The target is a small CPxCG-related zinc finger protein from Halobacteria.

Target sequence: MTCPDCGSERVTFGVPEDLRESLPEQSASATLCTHCLRLDPTDAATQDDPDFSAVSDAFPGGDAGVAMALAVGLLDSLALYRSEIADLLERVERGGTDPLLVLDRLAADPEIDPTFDPDRRRTQAEQLLYE

Starting binder: NNMSVEEEMEEAEKNVELFIEDIAEEYGLSPEKVEEAKKFAKELFGPLFKIIEENKDKLSRKFRLELLKFGFDILETYIKSLAN

The two are predicted to dock like this:
């Protein structure tokens, strides 16, 4: 199904049990819009290794990619999910990817048009990581 | 999950303070406007926290988080209006 806000394609992914508390509905699966970065729960079947290259080539693979997708999708509500986002970004970093470089790539990508200001959220994300 | 409703509200209260600091710096608000934002936030979130506390046995976690998100959205709109 397409994004309810903008009609763009979405990436569907399974959420590992230990990450589900980061989601308001605590769903087993979620979608990330490839254009506006809207995060939604879903009942849809998921594949073992979701392909986030539809969002950005900068995304890591595997569990780090899922953590990055969740962090990105929650940035719209950063004030509410500060500690969850910090934990997710730390997971991405431990997986070998600099999450701030991913955010920089998203902020610079003309195909990405989120409802939040990506440059300001990138700055806030940096503060969360280094506080 | 180990966090109680009381702990959720305490964390939300800290996040309100941090949010005001972040947005005030972002929009270059004067100290006077920062104090106006803090006063508004107390008036906005006080009733929301009270609703959550008084109804904690009846409200789902999803609903509590939606109320808090709504509060942050209103606060952000108010702070943007102070910058204009």
């Amino acid at each position: 199904m397409t994004c309810p806000d903008c009609g763009s394609e979405r990436v569907t992914f399974g959420v590992p049990e230990d990450l589900r508390e980061s989601l308001p509905e605590q769903s087993a699966s979620a979608t990330l819009c490839t254009h506006c970065l809207r995060l939604d729960p879903t009942d849809a079947a998921t594949q073992d290794d979701p392909d986030f290259s539809a969002v950005s080539d900068a995304f890591p693979g595997g569990d780090a990619g899922v953590a990055m997708a969740l962090a990105v999708g929650l940035l719209d509500s950063l004030a509410l999910y500060r500690s969850e986002i910090a934990d997710l970004l730390e997971r991405v970093e431990r997986g070998g990817t600099d999450p701030l470089l991913v955010l920089d790539r998203l902020a610079a990508d003309p195909e990405i048009d989120p409802t939040f200001d990506p440059d300001r959220r990138r700055t806030q994300a940096e503060q969360l990581l280094y506080e | 999950n180990n966090m109680s409703v009381e702990e959720e509200m305490e964390e939300a209260e800290k996040n309100v303070e941090l949010f005001i600091e972040d947005i005030a710096e972002e929009y270059g608000l004067s100290p006077e406007k920062v104090e106006e934002a803090k006063k508004f936030a107390k008036e906005l979130f006080g009733p929301l926290f009270k609703i959550i506390e008084e109804n904690k046995d009846k409200l789902s976690r999803k609903f509590r988080l939606e109320l808090l998100k709504f509060g942050f959205d209103i606060l952000e709109t108010y702070i943007k209006s102070l910058a204009n």

Every structure and binding effect described here is a computed prediction, and none has been measured.

What happens when the binder takes the substitutions N15P and E26H? In its first helix, Asn15 hydrogen-bonds to the backbone of target Ala79 and rests against Arg82, while Glu26 forms a salt bridge with target Arg120 near the like-charged Asp117. The candidate underperforms in silico, with no reliable placement on the target. Proline may disturb the helix, though either substitution could be responsible.

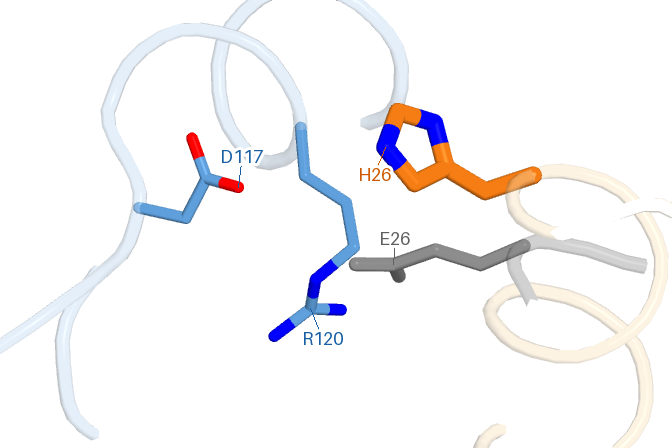
E26H beside target Asp117 and Arg120, with the old side chain in gray, the new one in orange and target residues in blue. These views use one predicted model apiece and draw its polar contacts as dashes; the text follows the consensus of the predictions, so the two can differ.

How do N1S and V16A fare? Binder Asn1 lies against target Glu21 and makes a backbone hydrogen bond to it; Val16 has no lasting target contact. The predicted effect is positive, and this becomes the best design so far. Ser1 keeps the hydrogen bond and Ala16 stays off the interface, so the contacts do not explain the gain.

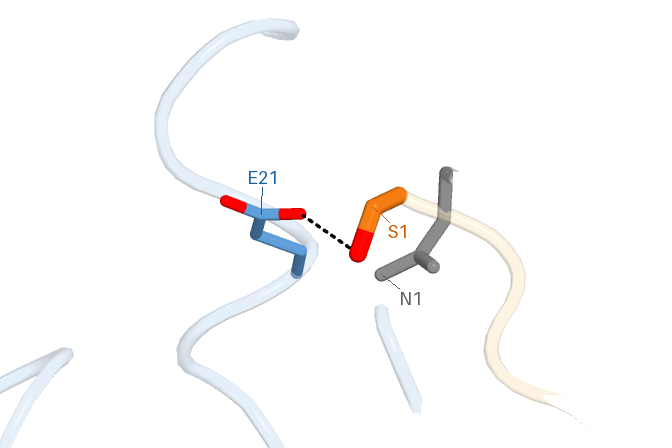
N1S beside target Glu21.

What about L18F with E26P? In the binder's first helix, Leu18 leans on target Arg82 and Glu26 pairs with target Arg120. Predicted affinity hardly moves, and neither substitution is kept. Phe18 still meets Arg82, while Pro26 only grazes Arg120, suggesting that this salt bridge is dispensable.

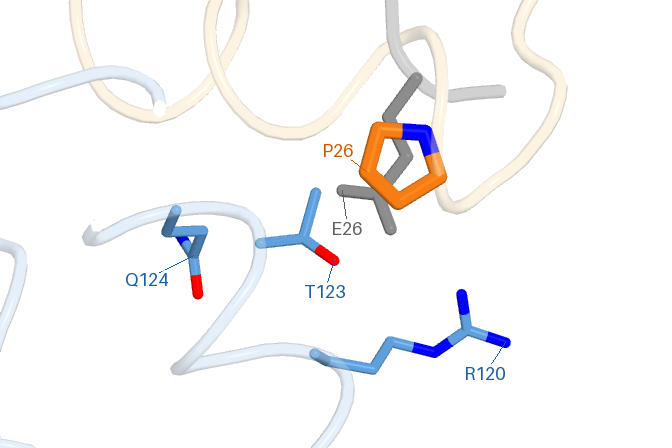
E26P with target Arg120, Thr123 and Gln124.

What follows from D22S and F72L? Binder Asp22 forms a salt bridge with target Arg82, and Phe72, in the third helix, covers target Ala79 and Leu80. The pair is expected to reduce affinity sharply, and the complex becomes uncertain. Leucine may cover that nonpolar patch less fully than a ring does, but the two effects are not separated here.

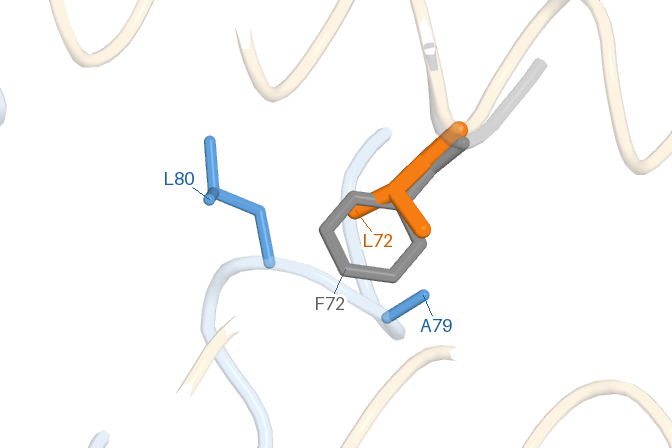
F72L with target Ala79 and Leu80.

How does the design respond to F19L and D22N? Binder Phe19 sits against target Ala79, and Asp22 pairs with target Arg82. The predicted effect is neutral, so the design stays as it is. Leu19 just brushes Ala79, and Asn22 makes only faint contact with Arg82 and Gln127. Position 22 apparently can do without its charge, which points toward F72L as the earlier problem.

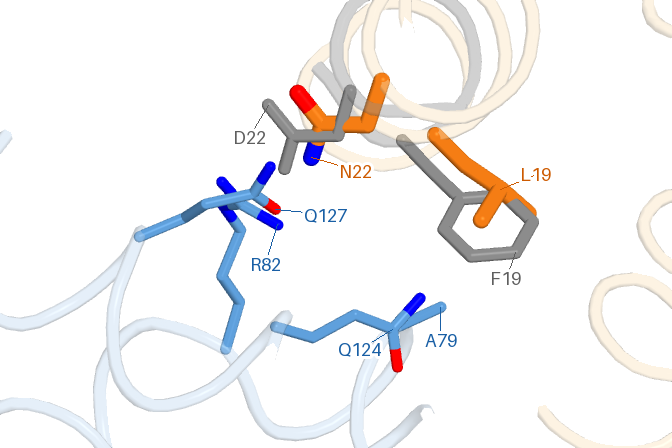
D22N and F19L with target Ala79, Arg82, Gln124 and Gln127.

And if the substitutions are D22E and E26K? Both original binder residues are acids, paired with target Arg82 and Arg120 respectively. This candidate underperforms badly in silico and has no dependable bound arrangement. Lysine would bring a positive charge toward Arg120, a plausible source of repulsion, although the longer acid at 22 may also fit poorly.

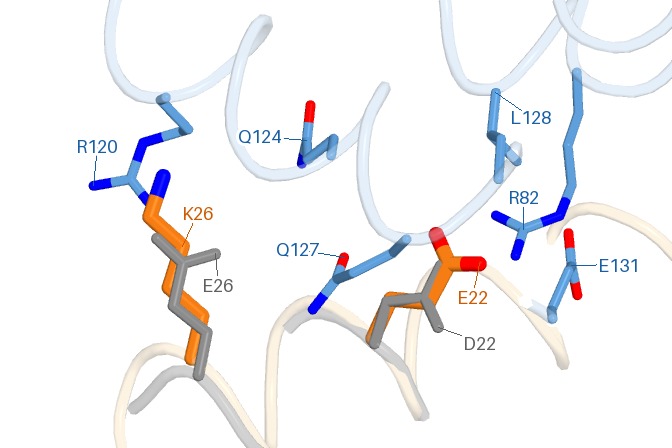
D22E and E26K laid onto the earlier design's pose, with target Arg82, Arg120, Gln124, Gln127, Leu128 and Glu131.

What do R61M and F72Y do to the third helix's grip? Binder Arg61 hydrogen-bonds to the backbone of target Leu23 and Pro24 and lies along Gln26; Phe72 covers target Ala79 and Leu80. The predicted effect is strongly negative, leaving the binder's position unresolved. Methionine cannot make arginine's hydrogen bonds, and tyrosine brings a hydroxyl to a nonpolar patch; either might contribute.

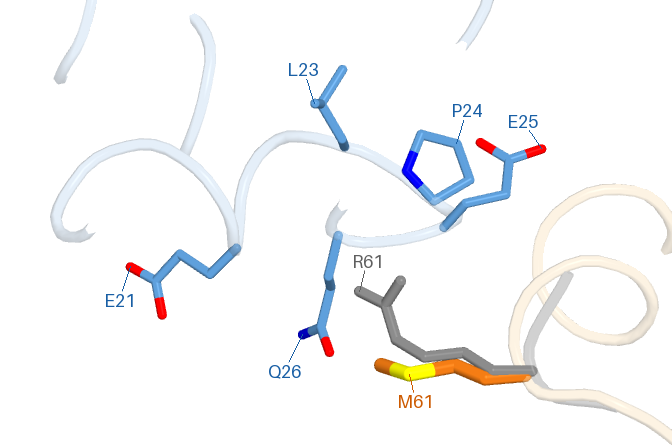
R61M laid onto the earlier design's pose, with target Glu21, Leu23, Pro24, Glu25 and Gln26.

Where do Y27M and F72R lead? Binder Tyr27, in the first helix, touches and hydrogen-bonds to target Arg120, while Phe72 rests on target Ala79 and Leu80. A large drop in affinity is expected, and no convincing complex emerges. A charged arginine seems a poor partner for those two hydrophobic residues, though Tyr27 has changed too.

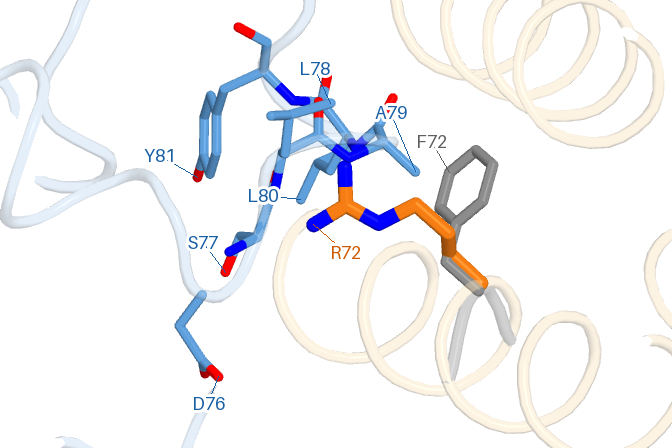
F72R laid onto the earlier design's pose, with target Asp76, Ser77, Leu78, Ala79, Leu80 and Tyr81.

What happens when D22S and Y27M come together? They replace the binder's salt bridge to target Arg82 and its tyrosine hydrogen bond to target Arg120. In silico, the candidate is level with the best design so far and is not adopted. Ser22 finds a hydrogen bond to target Gln127, and Met27 skims Arg120. Since both are tolerated here, their earlier partners, F72L and F72R, probably caused those losses.

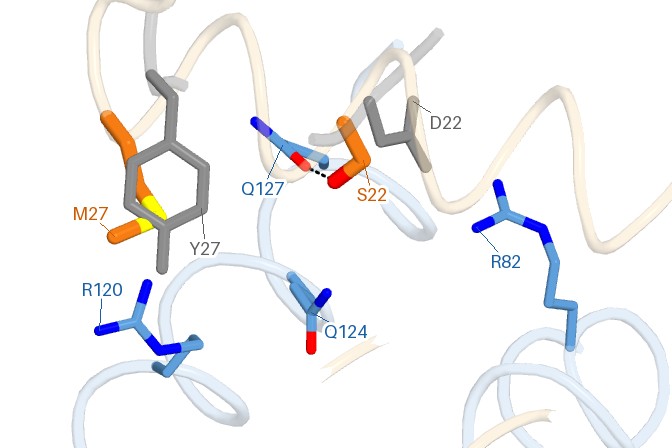
D22S and Y27M with target Arg82, Arg120, Gln124 and Gln127.

How do R61F and K69Y compare? Binder Arg61 holds the backbone of the target loop at Leu23 and Pro24, and Lys69 forms a salt bridge with target Asp76 while touching Ser77. The candidate underperforms by a wide margin in silico, without a trustworthy placement. Both substitutions put a bulky ring where a flexible, positive side chain meets polar groups, so the blame cannot be assigned.

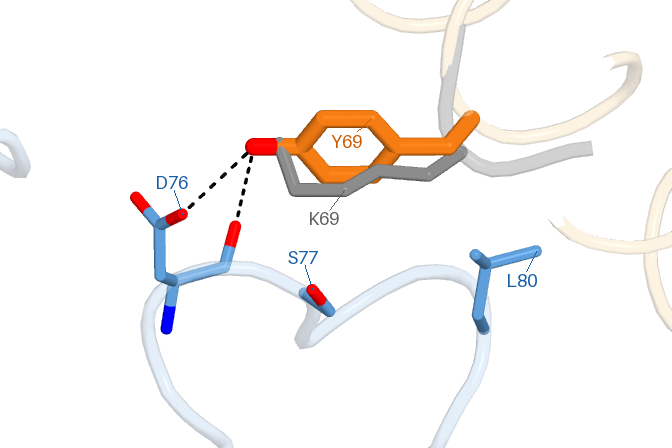
K69Y with target Asp76, Ser77 and Leu80.

What does R61W do alone? The binder's arginine again starts from its hydrogen bonds to target Leu23 and Pro24 and its contact with Gln26. The substitution is expected to reduce affinity greatly, and the binding arrangement becomes unclear. Tryptophan is probably too broad and rigid to lie along this loop as arginine does.

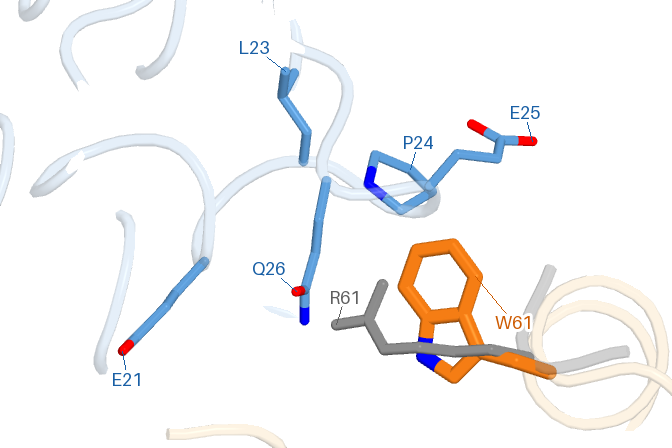
R61W with target Glu21, Leu23, Pro24, Glu25 and Gln26.

What of D22Q with R61L? These replace the binder's partners for target Arg82 and for the Leu23–Pro24 backbone. Little change in affinity is predicted, and the pair is set aside. Leu61 hardly reaches Pro24, and binder Lys62 loses its salt bridge to target Glu25. However, Gln22 hydrogen-bonds to target Arg82, Gln127 and the Gln124 backbone, while binder Ser1 and Glu26 gain hydrogen bonds to target Gln26 and Gln124 respectively. These may offset the losses, or leucine may simply fit better than the other replacements at 61.

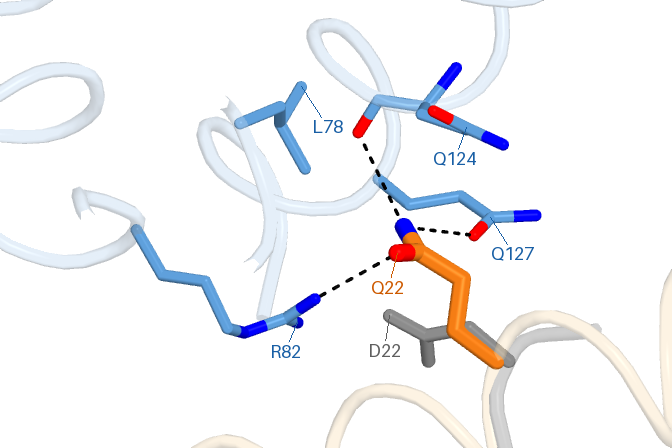
D22Q with target Leu78, Arg82, Gln124 and Gln127.

How do I23M and E26R play out? Binder Ile23 lightly touches target Arg120 and Gln124, and Glu26 pairs with Arg120. The predicted effect is heavily negative, with no settled complex. As with lysine at 26, repulsion from Arg120 is a reasonable guess, but neither positive residue is tested alone.

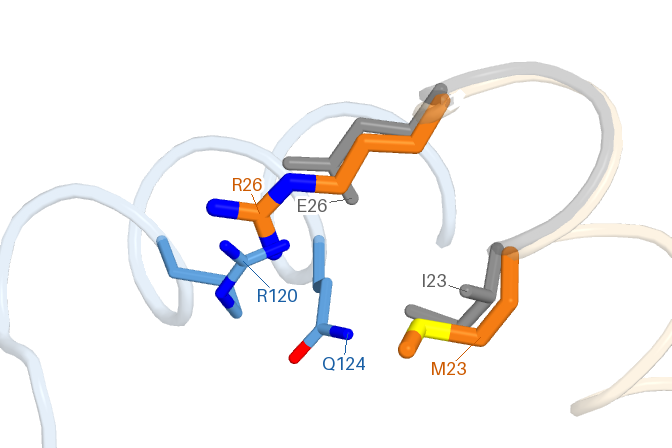
E26R and I23M laid onto the earlier design's pose, with target Arg120 and Gln124.

What comes of E26L and K69S? Binder Glu26 and Lys69 form salt bridges with target Arg120 and Asp76 respectively. This candidate underperforms in silico, and its placement is doubtful. Because proline at 26 is tolerated, the likelier cost is at 69, where a short, neutral serine cannot replace the charge pairing.

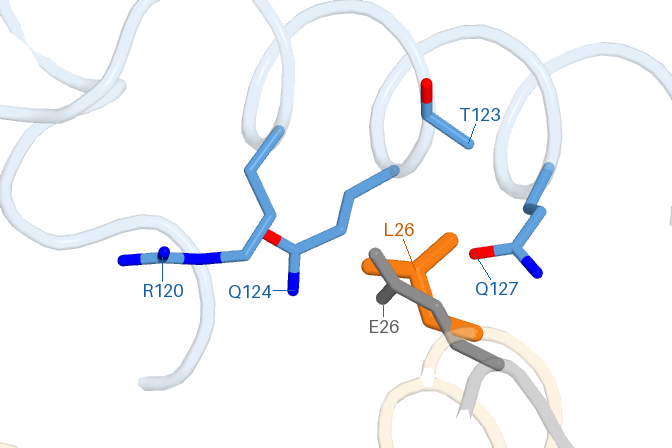
E26L with target Arg120, Thr123, Gln124 and Gln127.

What is the effect of K62H and L65M? In the binder's third helix, Lys62 forms a salt bridge with target Glu25, and Leu65 nestles against target Pro24 and Leu80. Affinity is expected to stay about the same, so neither is carried forward. His62 hydrogen-bonds to Glu25, and Met65 makes light contact with target Pro24, Leu80 and Tyr81. Each seems to preserve enough of the original chemistry.

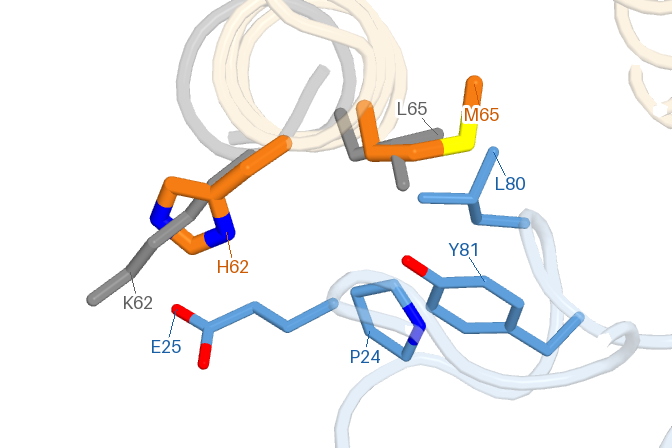
L65M and K62H with target Pro24, Glu25, Leu80 and Tyr81.

How does F72Y fare alongside E76N? Binder Phe72 covers target Ala79 and Leu80, and Glu76, a helical turn away, forms a salt bridge with target Arg121. A steep loss of affinity is predicted, and the binder finds no reliable position. Both candidates containing Tyr72 fall far behind, which casts suspicion on its hydroxyl, although losing the acid at 76 may matter too.

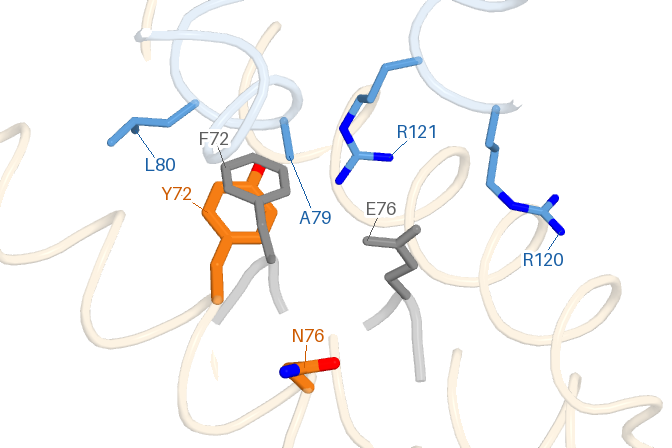
F72Y and E76N with target Ala79, Leu80, Arg120 and Arg121.

What do E11Q and E21R bring? In the binder's first helix, Glu11 only brushes target Ser83, and Glu21 has no persistent target contact. The candidate outperforms the best design so far in silico and takes its place. Gln11 makes no steady contact, while Arg21 forms a salt bridge with target Glu131 despite lying near the positive Arg82. That bridge may help, as may removing an acid that, in the starting design, sits near target Glu84.

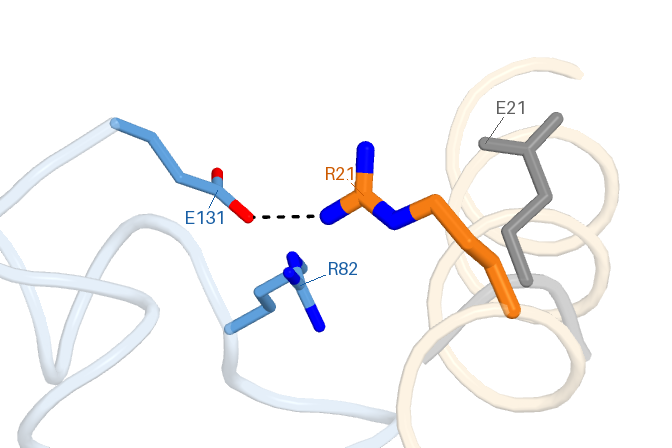
E21R with target Arg82 and Glu131.

What happens with I23Q and K80L? Binder Ile23 grazes target Arg120 and Gln124, while Lys80, in the third helix, makes no regular contact. Together they are expected to enhance affinity, and both are kept. Gln23 lightly meets target Gln124 and Gln127, and the binder's new Leu80 lies against Arg120. Binder Glu26 leaves Arg120 for target Thr123, and Tyr27 no longer rests on Arg120. Leucine may suit the arginine's hydrocarbon stem better than a like-charged lysine, though its share of the gain is unknown.

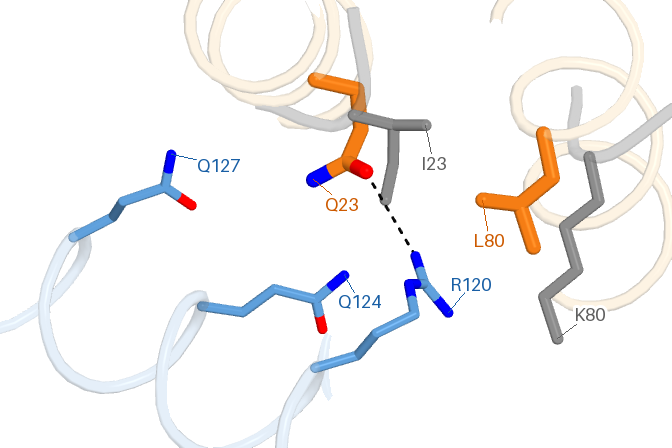
I23Q and K80L with target Arg120, Gln124 and Gln127.

What does E26L do on its own in this design? Binder Glu26 now sits against target Thr123, without a salt bridge. The predicted effect is positive, and the substitution is kept. Leu26 retains the Thr123 contact, and binder Gln23 gains a hydrogen bond to target Gln124, while Asn15 loses its contact with target Arg82. With the acid no longer paired, a nonpolar side chain probably suits the threonine better. The earlier candidate containing E26L differs both in carrying K69S and in these surroundings.

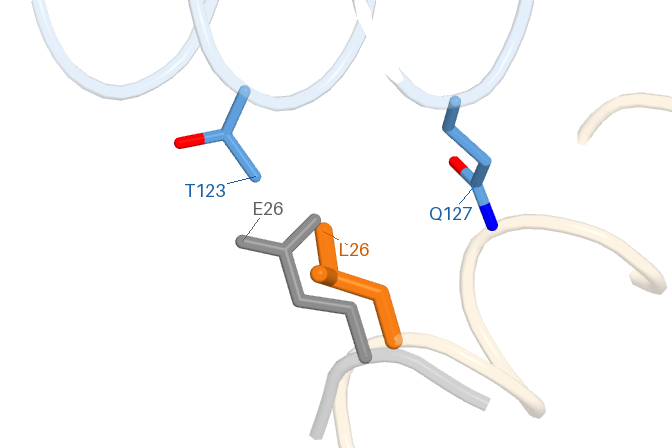
E26L with target Thr123 and Gln127.

The best design overall carries N1S, E11Q, V16A, E21R, I23Q, E26L and K80L. It far outperforms the starting binder in silico, and its interface is predicted with confidence.

Final binder: SNMSVEEEMEQAEKNAELFIRDQAELYGLSPEKVEEAKKFAKELFGPLFKIIEENKDKLSRKFRLELLKFGFDILETYILSLAN

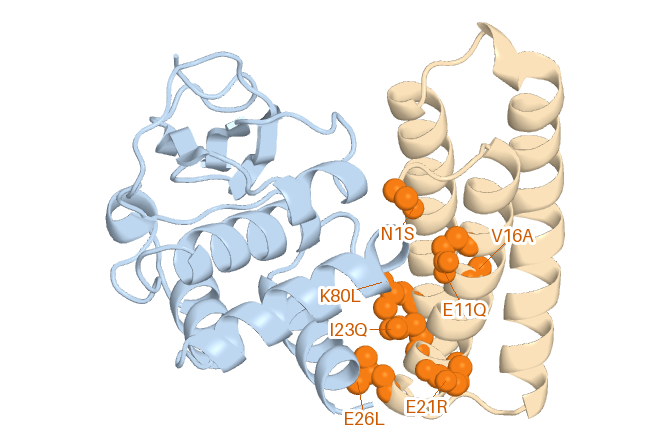
The whole final complex, with the target in pale blue, the binder in pale orange and side chains that differ from the start as orange spheres.

For this target, the predictions favor a hydrophobic core over its Ala79 and Leu80, supplied by binder Phe19, Leu65, Leu68 and Phe72. Leucine at 19 and methionine at 65 appear acceptable, but every candidate that replaces Phe72 falls far behind, albeit always with a second substitution.

Around that core, they favor keeping binder Arg61 on the target's Glu21–Pro24 loop backbone, Lys69 against Asp76, and Glu76 against Arg120 and Arg121. The evidence for the last two comes only from paired substitutions. Binder Asn15 hydrogen-bonds to the backbone of target Ala79 and Leu80, and position 62 accepts lysine or histidine opposite target Glu25. Position 22, facing target Arg82 and Gln127, tolerates aspartate, serine, asparagine or glutamine.

At the edge, the favored design has arginine at 21, glutamine at 23 facing target Gln124, and leucines at 26 and 80 against target Thr123 and Arg120. The predictions argue most directly against tryptophan at 61, and more tentatively against other replacements there apart from leucine, positive charge at 26 and proline at 15.